User: Which surface of this LysR family transcriptional regulator from Pseudomonadota does the antibody Fv cover?

Target: MENDPRLSLRLHFDSLTFGRGKADLLQAIAEEGSISAAGRRLGMSYRRAWALVEEMNRHFRAPLVESARGGAGGGGAGLTDLGRAVLGEYRALESLVRGAPQLAALRDMLARK

Starting Fv: VH: EVQLQESGPSLVKPSQTLSLTCSVTGDSVTSNPWSWIRKFPGNKLEYMGYIFYNGRTYYHPSLKSRISITRDTSKNQYYLQLNSVTTEDTATYYCARYDGAYWGQGTSVTVSS VL: DIVLTQSPATLSVTPGDSVSLSCRASQSVDAYLHWYQQKSHESPRLLIKYSFIRVSGIPSRFSGSGSGTDFTLSINSVETEDFGMYFCQQTDGTLQTFGGGTKLEIK

Predicted structure:
Amino acid sequence: MENDPRLSLRLHFDSLTFGRGKADLLQAIAEEGSISAAGRRLGMSYRRAWALVEEMNRHFRAPLVESARGGAGGGGAGLTDLGRAVLGEYRALESLVRGAPQLAALRDMLARK
Amino acid sequence: EVQLQESGPSLVKPSQTLSLTCSVTGDSVTSNPWSWIRKFPGNKLEYMGYIFYNGRTYYHPSLKSRISITRDTSKNQYYLQLNSVTTEDTATYYCARYDGAYWGQGTSVTVSS
Amino acid sequence: DIVLTQSPATLSVTPGDSVSLSCRASQSVDAYLHWYQQKSHESPRLLIKYSFIRVSGIPSRFSGSGSGTDFTLSINSVETEDFGMYFCQQTDGTLQTFGGGTKLEIK
């Protein structure tokens, strides 16, 4: 079954780039309950997943991801209220684009067999 | 505070045109996409279509030949016109902001001879 | 069309019970799945957007989960004001659809 095109929306805020990769990581953390499990689900290394979390936590006015663990490695993790808000606003932007009639028009202009 | 209010007839005869108005306060009809949704007897919801903030529209394919959604920016209103109604169009009609966050109270429309 | 199948159709519970409502999509809708509550003679009220994000003002006893095709709305310790209809909605693309609803009623 054919779906709307895969959307990759990337926002540049001075020193922060926020796009689908970071949004998907936030969502996976919320669903999996750990950074390490979220990384595995998305096919990224634990080190990469942690780096993205640290980047986000540093660049927003408060952390987006919080941990309940007291040790190193992948323990419990979840989104803060700000993390859920950031993800929600990003998904809302995606939704506006995905609902735009212009996307259906572009799909109809593609060469397809 | 964003508020939506539907208005229009509660009874329409078969083959006539159903015309409804949504009055928006606390937001602009040009700042967001705006939707019409209806609920049939038996609690089935149908997404009818929407008007995008640039004025372009999308309509449910089953309604495409008979539906029109328009707006009047000077009155901050948008409209539903459904032509050639039958008893199967009997429903409660809602206007709503595209993101689903704000809905009107609904207006019950009966199509009957 | 993307068909959303909600189960069970009716759920009879006593206040204080915890419940889970299911919504299954006929194809992946990624995370673009939302939950609404509709009480008798009221308009729908958005509870959860994008699978799990609670709308401001919605009590924490409501939570959502899932992605792709299988989604769940959970209500921890049902309160008397929670009885009514619950609908899921998908917004993956221009053709948006609703599920058939689950009625939450007092036992």
């Amino acid at each position: 079954m054919e779906n709307d095109p895969r959307l990759s929306l990337r926002l540049h805020f001075d020193s922060l780039t926020f796009g689908r990769g970071k949004a998907d990581l936030l969502q996976a953390i919320a669903e999996e309950g750990s950074i390490s499990a979220a990384g595995r689900r998305l096919g990224m290394s634990y080190r990469r997943a942690w780096a993205l979390v640290e980047e986000m936590n540093r660049h927003f006015r408060a952390p987006l991801v919080e941990s309940a663990r007291g040790g190193a490695g992948g323990g419990g993790a979840g989104l803060t209220d700000l993390g859920r808000a950031v993800l929600g606003e990003y998904r809302a932007l995606e939704s506006l684009v995905r609902g735009a009639p212009q996307l259906a028009a572009l799909r109809d202009m593609l060469a397809r067999k | 505070e964003v508020q939506l209010q539907e208005s229009g007839p509660s009874l329409v005869k078969p083959s006539q045109t159903l015309s409804l108005t949504c009055s928006v306060t606390g937001d602009s009809v040009t700042s967001n996409p705006w939707s019409w949704i209806r609920k049939f007897p038996g609690n089935k919801l149908e997404y009818m279509g929407y008007i995008f903030y640039n004025g372009r529209t999308y309509y449910h394919p089953s309604l495409k030949s008979r539906i029109s959604i328009t707006r009047d920016t000077s009155k901050n209103q948008y409209y539903l016109q459904l032509n050639s109604v039958t008893t199967e169009d009997t429903a409660t009609y809602y206007c709503a902001r595209y993101d689903g966050a704000y809905w009107g109270q609904g207006t019950s429309v009966t199509v009957s001879s | 069309d993307i068909v959303l199948t909600q189960s069970p159709a009716t759920l009879s519970v006593t206040p204080g019970d915890s419940v889970s409502l299911s919504c299954r999509a006929s194809q992946s809708v990624d995370a673009y799945l939302h939950w609404y509550q509709q009480k008798s003679h009221e308009s729908p009220r958005l509870l959860i957007k994008y699978s799990f994000i609670r709308v401001s003002g919605i009590p924490s006893r409501f939570s959502g989960s899932g992605s792709g095709t299988d989604f769940t709305l959970s209500i921890n310790s049902v309160e008397t004001e929670d009885f009514g209809m619950y609908f899921c909605q998908q917004t993956d693309g221009t053709l948006q659809t609703f599920g058939g609803g689950t009625k939450l009623e007092i036992k």

Model: Mainly a helical stretch from Leu87 to Gln102, with Arg20, Gln27, Ala30 and Leu79 alongside. The light chain covers the earlier part of that stretch, while the heavy chain gathers around Leu96 and Gly99 to Gln102. Antibody residues take the prefix H: or L: and are numbered sequentially along each chain; target residues have no prefix. All structures and binding outcomes here are computer predictions, not measurements. Each trial is compared with the template, the best design so far.

User: What happens with glutamine in place of H:Tyr50, tryptophan in place of L:Asp30 and histidine in place of L:Tyr32?

Model: The combination is predicted to be deleterious, so the template stands. Originally, H:Tyr50 hydrogen-bonds to the Gly99 backbone, L:Asp30 forms a salt bridge with Arg20, and L:Tyr32 bonds to Glu94 while lying against Arg98. The variant cannot be placed reliably on the target, and no single replacement can be blamed.

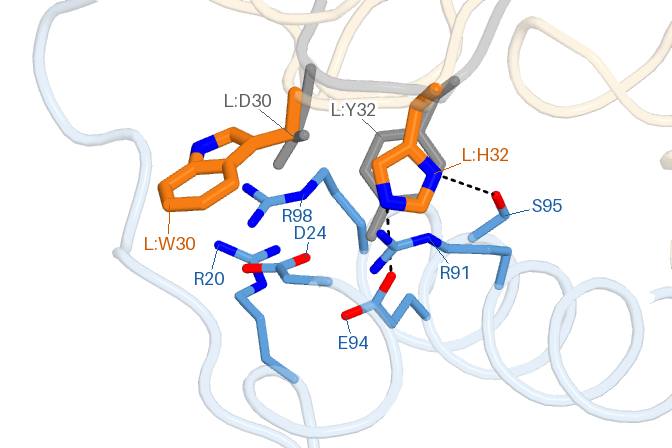
Histidine in place of L:Tyr32 and tryptophan in place of L:Asp30 near Arg20, Glu94 and Arg98, with old side chains gray, new ones orange and target residues blue. Each close-up shows one of several predicted models, with close polar atoms joined by dashes; the description keeps to bonds found in a majority of the models.

User: What about serine in place of L:Thr94?

Model: This is predicted to be deleterious and is dropped. The threonine, in CDR-L3, rests against Gly99, whereas the serine variant has no dependable binding geometry. The missing methyl group may help fill space beside the glycine.

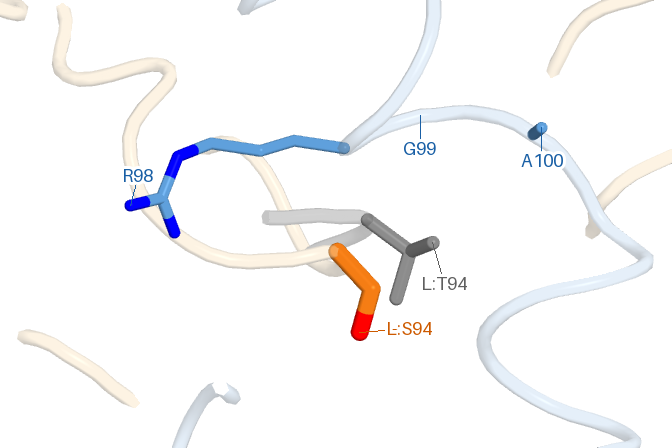
Serine in place of L:Thr94, beside Arg98, Gly99 and Ala100.

User: And alanine in place of H:Pro33?

Model: The prediction is deleterious, so proline stays. Its ring in CDR-H1 touches Leu96, and with alanine the position of the Fv becomes uncertain. Proline plausibly supplies both nonpolar surface and a constrained loop shape.

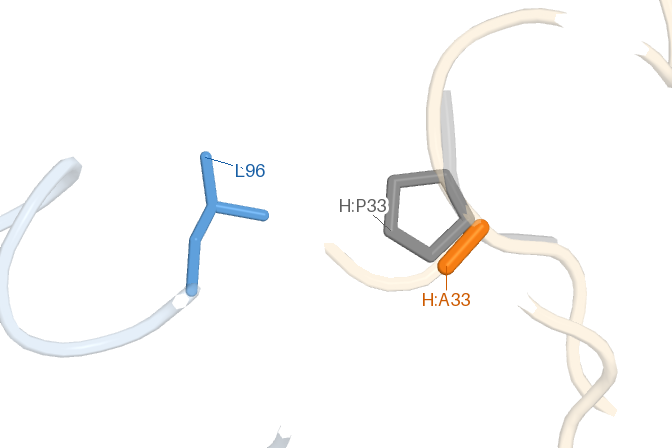
Alanine in place of H:Pro33, beside Leu96.

User: How does valine in place of H:Tyr58 fare?

Model: It is predicted to be beneficial and enters the template. The tyrosine, in CDR-H2, has no lasting contact with the target, but valine nestles against Pro101. A compact nonpolar group seems to suit the proline ring. Elsewhere, the backbone of L:Asp92 gains a hydrogen bond to Arg98, and L:Thr94 loses touch with Gly99.

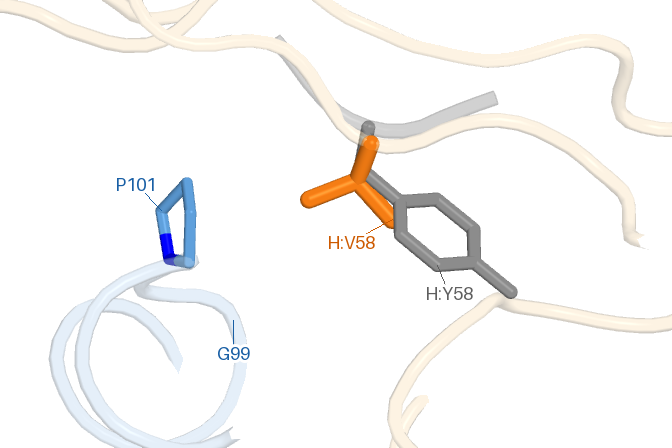
Valine in place of H:Tyr58, near Gly99 and Pro101.

User: What does tyrosine in place of L:Asp92 do?

Model: This replacement is predicted to be beneficial and is carried forward. The backbone hydrogen bond to Arg98 survives, while the salt bridge gives way to the ring lying against the arginine. Arginine offers an aliphatic stem and a flat charged end, which may reward aromatic contact more than an exposed ion pair. L:Thr94 also gains a hydrogen bond to Arg107, though L:Tyr50 no longer presses against Ser95.

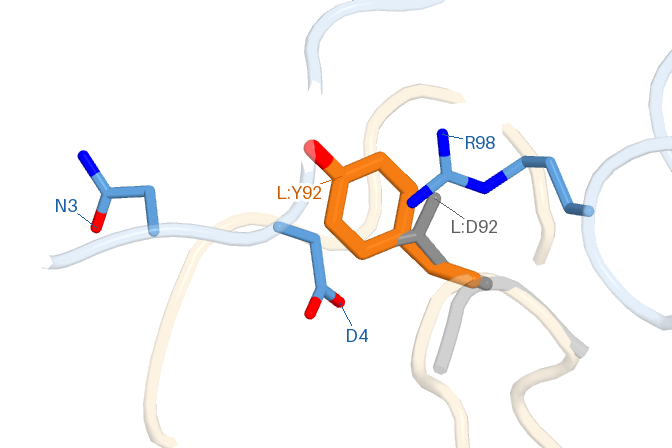
Tyrosine in place of L:Asp92, near Asn3, Asp4 and Arg98.

User: What about histidine in place of L:Tyr32, on its own?

Model: Alone, it is predicted to be beneficial, and the template takes it up. Histidine keeps the hydrogen bond to Glu94 and trades contact with Arg98 for Arg91 and Ser95, while L:Tyr50 goes from bonding with Ser95 to leaning on it. The smaller polar ring may fit the helix more closely. The first trial's loss could therefore stem from the accompanying replacements, although the template has also changed since then.

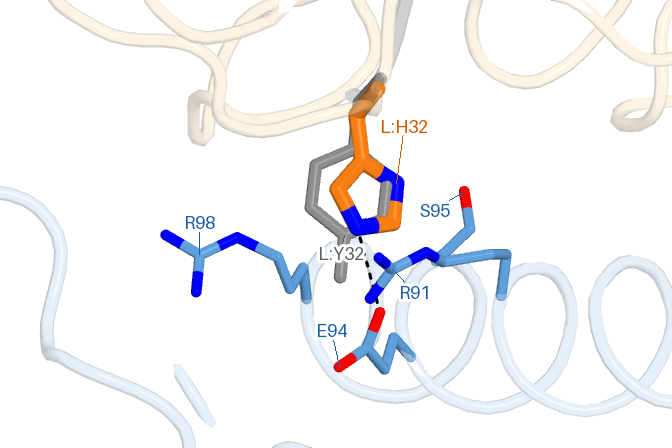
Histidine in place of L:Tyr32, near Arg91, Glu94, Ser95 and Arg98.

User: And isoleucine in place of H:Arg56?

Model: A deleterious effect is predicted, and arginine is retained. Both side chains touch Pro101 from CDR-H2, so the contacts do not explain the difference.

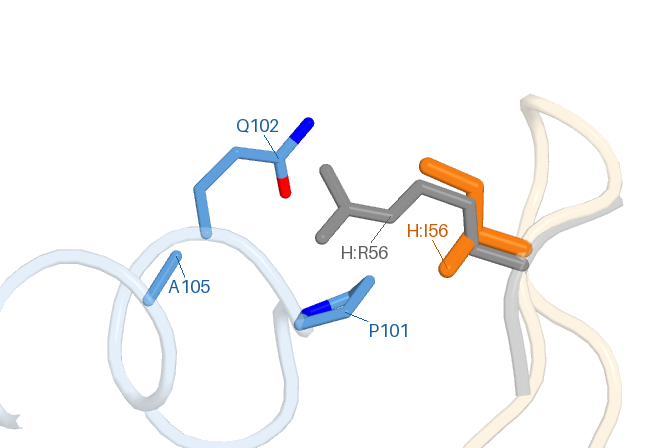
Isoleucine in place of H:Arg56, near Pro101, Gln102 and Ala105.

User: How does phenylalanine in place of H:Tyr98 compare?

Model: It is predicted to be neutral, leaving the template unchanged. Either ring sits against Leu96 from CDR-H3, but phenylalanine lacks the hydroxyl that bonds to the Ser95 backbone. L:His32 and L:Tyr50 gain hydrogen bonds to Ser95, the latter giving up its packing there. Either they compensate or the hydroxyl contributes little.

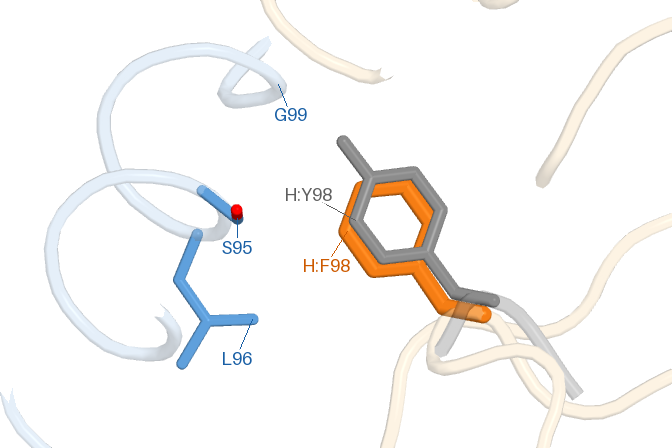
Phenylalanine in place of H:Tyr98, near Ser95, Leu96 and Gly99.

User: What comes of serine in place of L:Gly93?

Model: The predicted effect is neutral, so glycine remains. Glycine only grazes Asp4, whereas serine hydrogen-bonds to it. Next door, L:Thr94 loses its backbone bond to Asp4 and gains a bond to the backbone of Arg98. This looks like a reshuffling of polar partners without net gain.

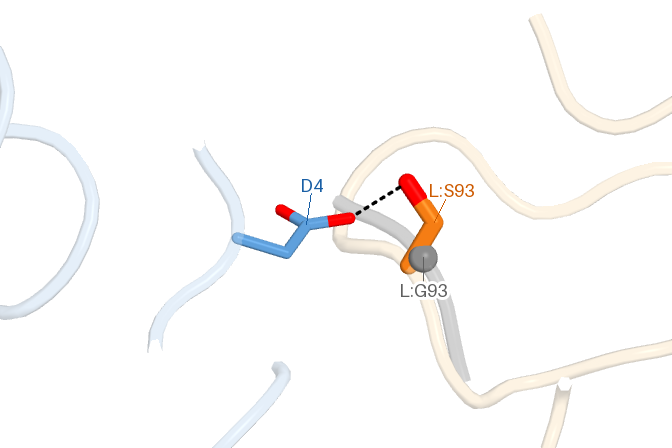
Serine in place of L:Gly93, beside Asp4.

User: What if aspartate goes back in place of L:Tyr92?

Model: That is predicted to be deleterious, and tyrosine stays. The salt bridge with Arg98 returns and the backbone bond persists, but the ring's contacts with Arg98 and Asp4, which it also touches in this template, disappear. Both directions of the exchange suggest that aromatic coverage is worth more here than charge pairing.

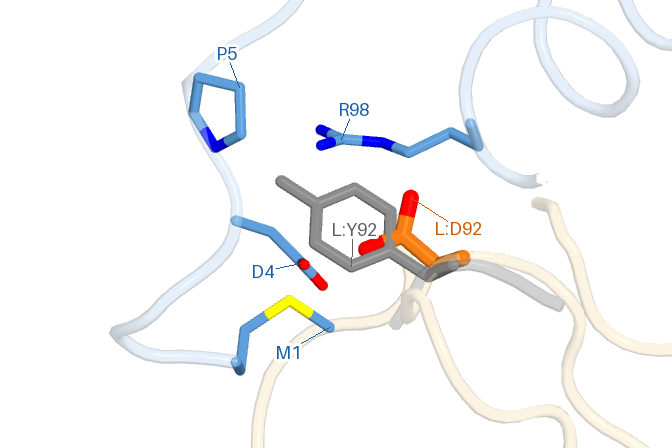
Aspartate in place of L:Tyr92, near Asp4, Pro5 and Arg98.

User: And methionine in place of H:Val58?

Model: Methionine is predicted to be neutral and is not adopted. It keeps valine's contact with Pro101 and extends to Ala104. An aliphatic group against the proline appears sufficient, with little return on extra reach.

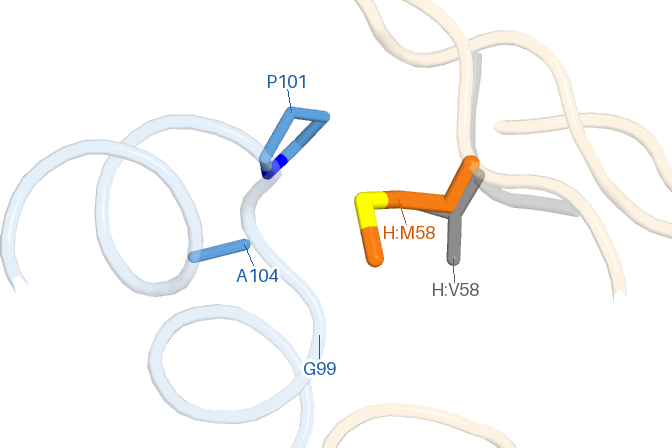
Methionine in place of H:Val58, near Gly99, Pro101 and Ala104.

User: What does asparagine in place of L:Thr91 bring?

Model: The prediction is neutral, so the template holds. Threonine just brushes Ser95, while asparagine hydrogen-bonds to it, as L:His32 and L:Tyr50 now also do. The new bonds may merely repay the cost of taking polar groups out of water.

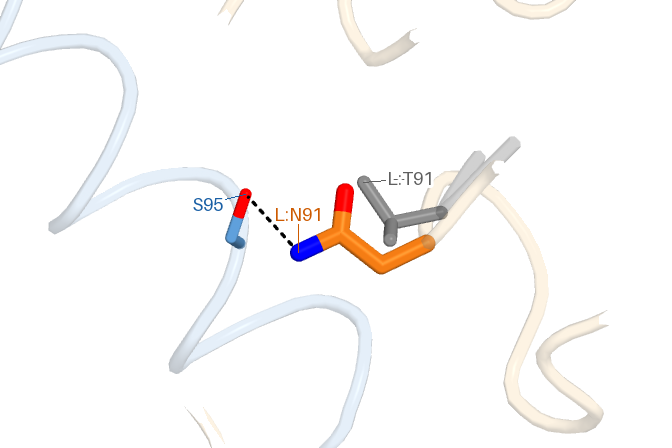
Asparagine in place of L:Thr91, beside Ser95.

User: How about asparagine in place of H:Phe52?

Model: This is predicted to be strongly deleterious and is discarded. The phenylalanine in CDR-H2 covers Ala100 and Pro101, and without it no trustworthy arrangement of the complex emerges. A small polar amide probably cannot stand in for a broad ring on this nonpolar patch.

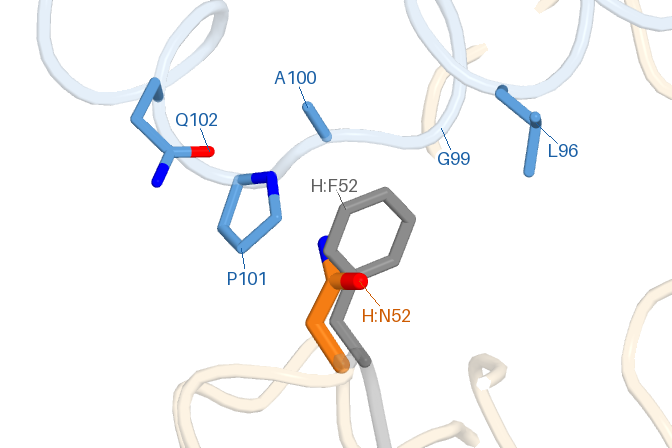
Asparagine in place of H:Phe52, near Gly99, Ala100 and Pro101.

User: What about combining phenylalanine in place of H:Tyr98, glutamate in place of L:Asp30 and aspartate in place of L:Thr91?

Model: Together they are predicted to be beneficial, and all three join the template. H:Phe98 keeps the Leu96 contact but loses the bond to the Ser95 backbone. L:Glu30 preserves the salt bridge with Arg20, and L:Asp91 turns a glancing contact with Ser95 into a hydrogen bond. L:His32 also bonds to Ser95, while L:Tyr50 exchanges packing there for hydrogen bonds to Ser95 and the backbone of the target's Arg91.

Phenylalanine alone is predicted to be neutral, as is asparagine at L:91 despite similar bonds to Ser95. Glutamate's longer reach or aspartate's charge might matter, but neither is tested alone, so the credit belongs to the set.

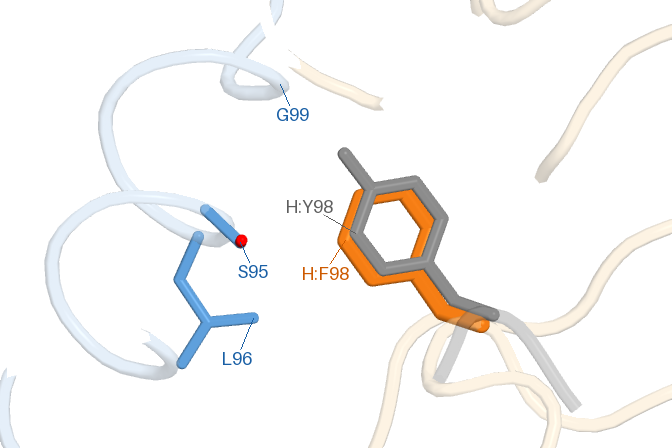
Phenylalanine in place of H:Tyr98, shown with Ser95, Leu96 and Gly99.

User: And arginine in place of L:Leu95?

Model: It is predicted to be neutral, and leucine is kept. Neither side chain makes a persistent contact with the target from this CDR-L3 position, which probably explains the indifference.

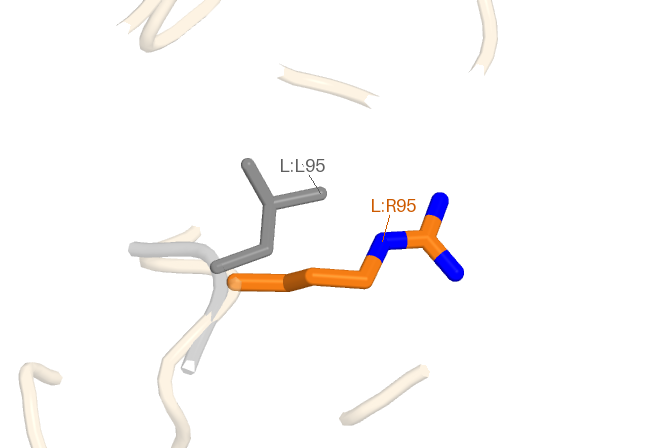
Arginine in place of L:Leu95, with no target residue close enough to draw.

User: Which design comes out best overall?

Model: The template carrying H:Val58, H:Phe98, L:Glu30, L:His32, L:Asp91 and L:Tyr92. It is predicted to bind far better than the starting Fv, with a confidently modelled interface.

Its sequence is: VH: EVQLQESGPSLVKPSQTLSLTCSVTGDSVTSNPWSWIRKFPGNKLEYMGYIFYNGRTVYHPSLKSRISITRDTSKNQYYLQLNSVTTEDTATYYCARFDGAYWGQGTSVTVSS VL: DIVLTQSPATLSVTPGDSVSLSCRASQSVEAHLHWYQQKSHESPRLLIKYSFIRVSGIPSRFSGSGSGTDFTLSINSVETEDFGMYFCQQDYGTLQTFGGGTKLEIK

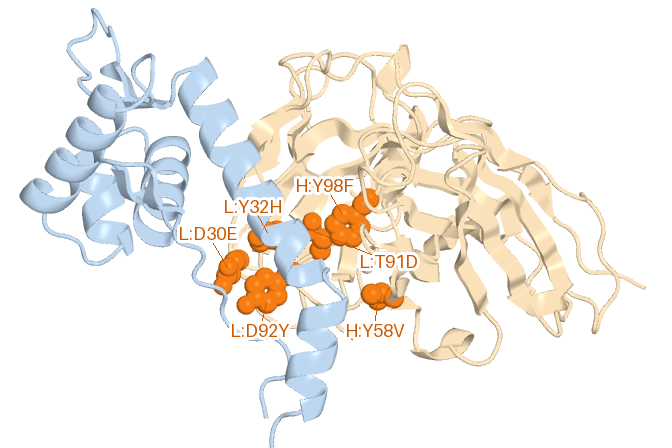
The whole final complex, with the target pale blue, the binder pale orange and side chains that differ from the start as orange spheres.

User: So what does this target want from a binder?

Model: The predictions favor nonpolar cover from Leu96 to Pro101. That means the ring of H:Phe52 over Gly99, Ala100 and Pro101, valine or methionine at H:58, and H:Pro33 with an aromatic H:98 against Leu96. H:Tyr50 bonds to the Gly99 backbone, though it is never varied alone. H:Tyr53 on Leu96, and L:Phe52 and L:Ile53 around Leu87, also contribute contacts but are untested.

From the light chain, they favor tyrosine at L:92 against Arg98 and histidine at L:32 beside Glu94 and Ser95. The best design also pairs an acidic L:30 with Arg20 and surrounds Ser95 with polar partners, including L:Tyr50 and L:Asp91.

They disfavor asparagine at H:52 most strongly, along with alanine at H:33, isoleucine at H:56, aspartate at L:92 and, on the starting design, serine at L:94. An added hydrogen bond or salt bridge does not by itself promise better predicted binding, especially when it costs a well-placed ring.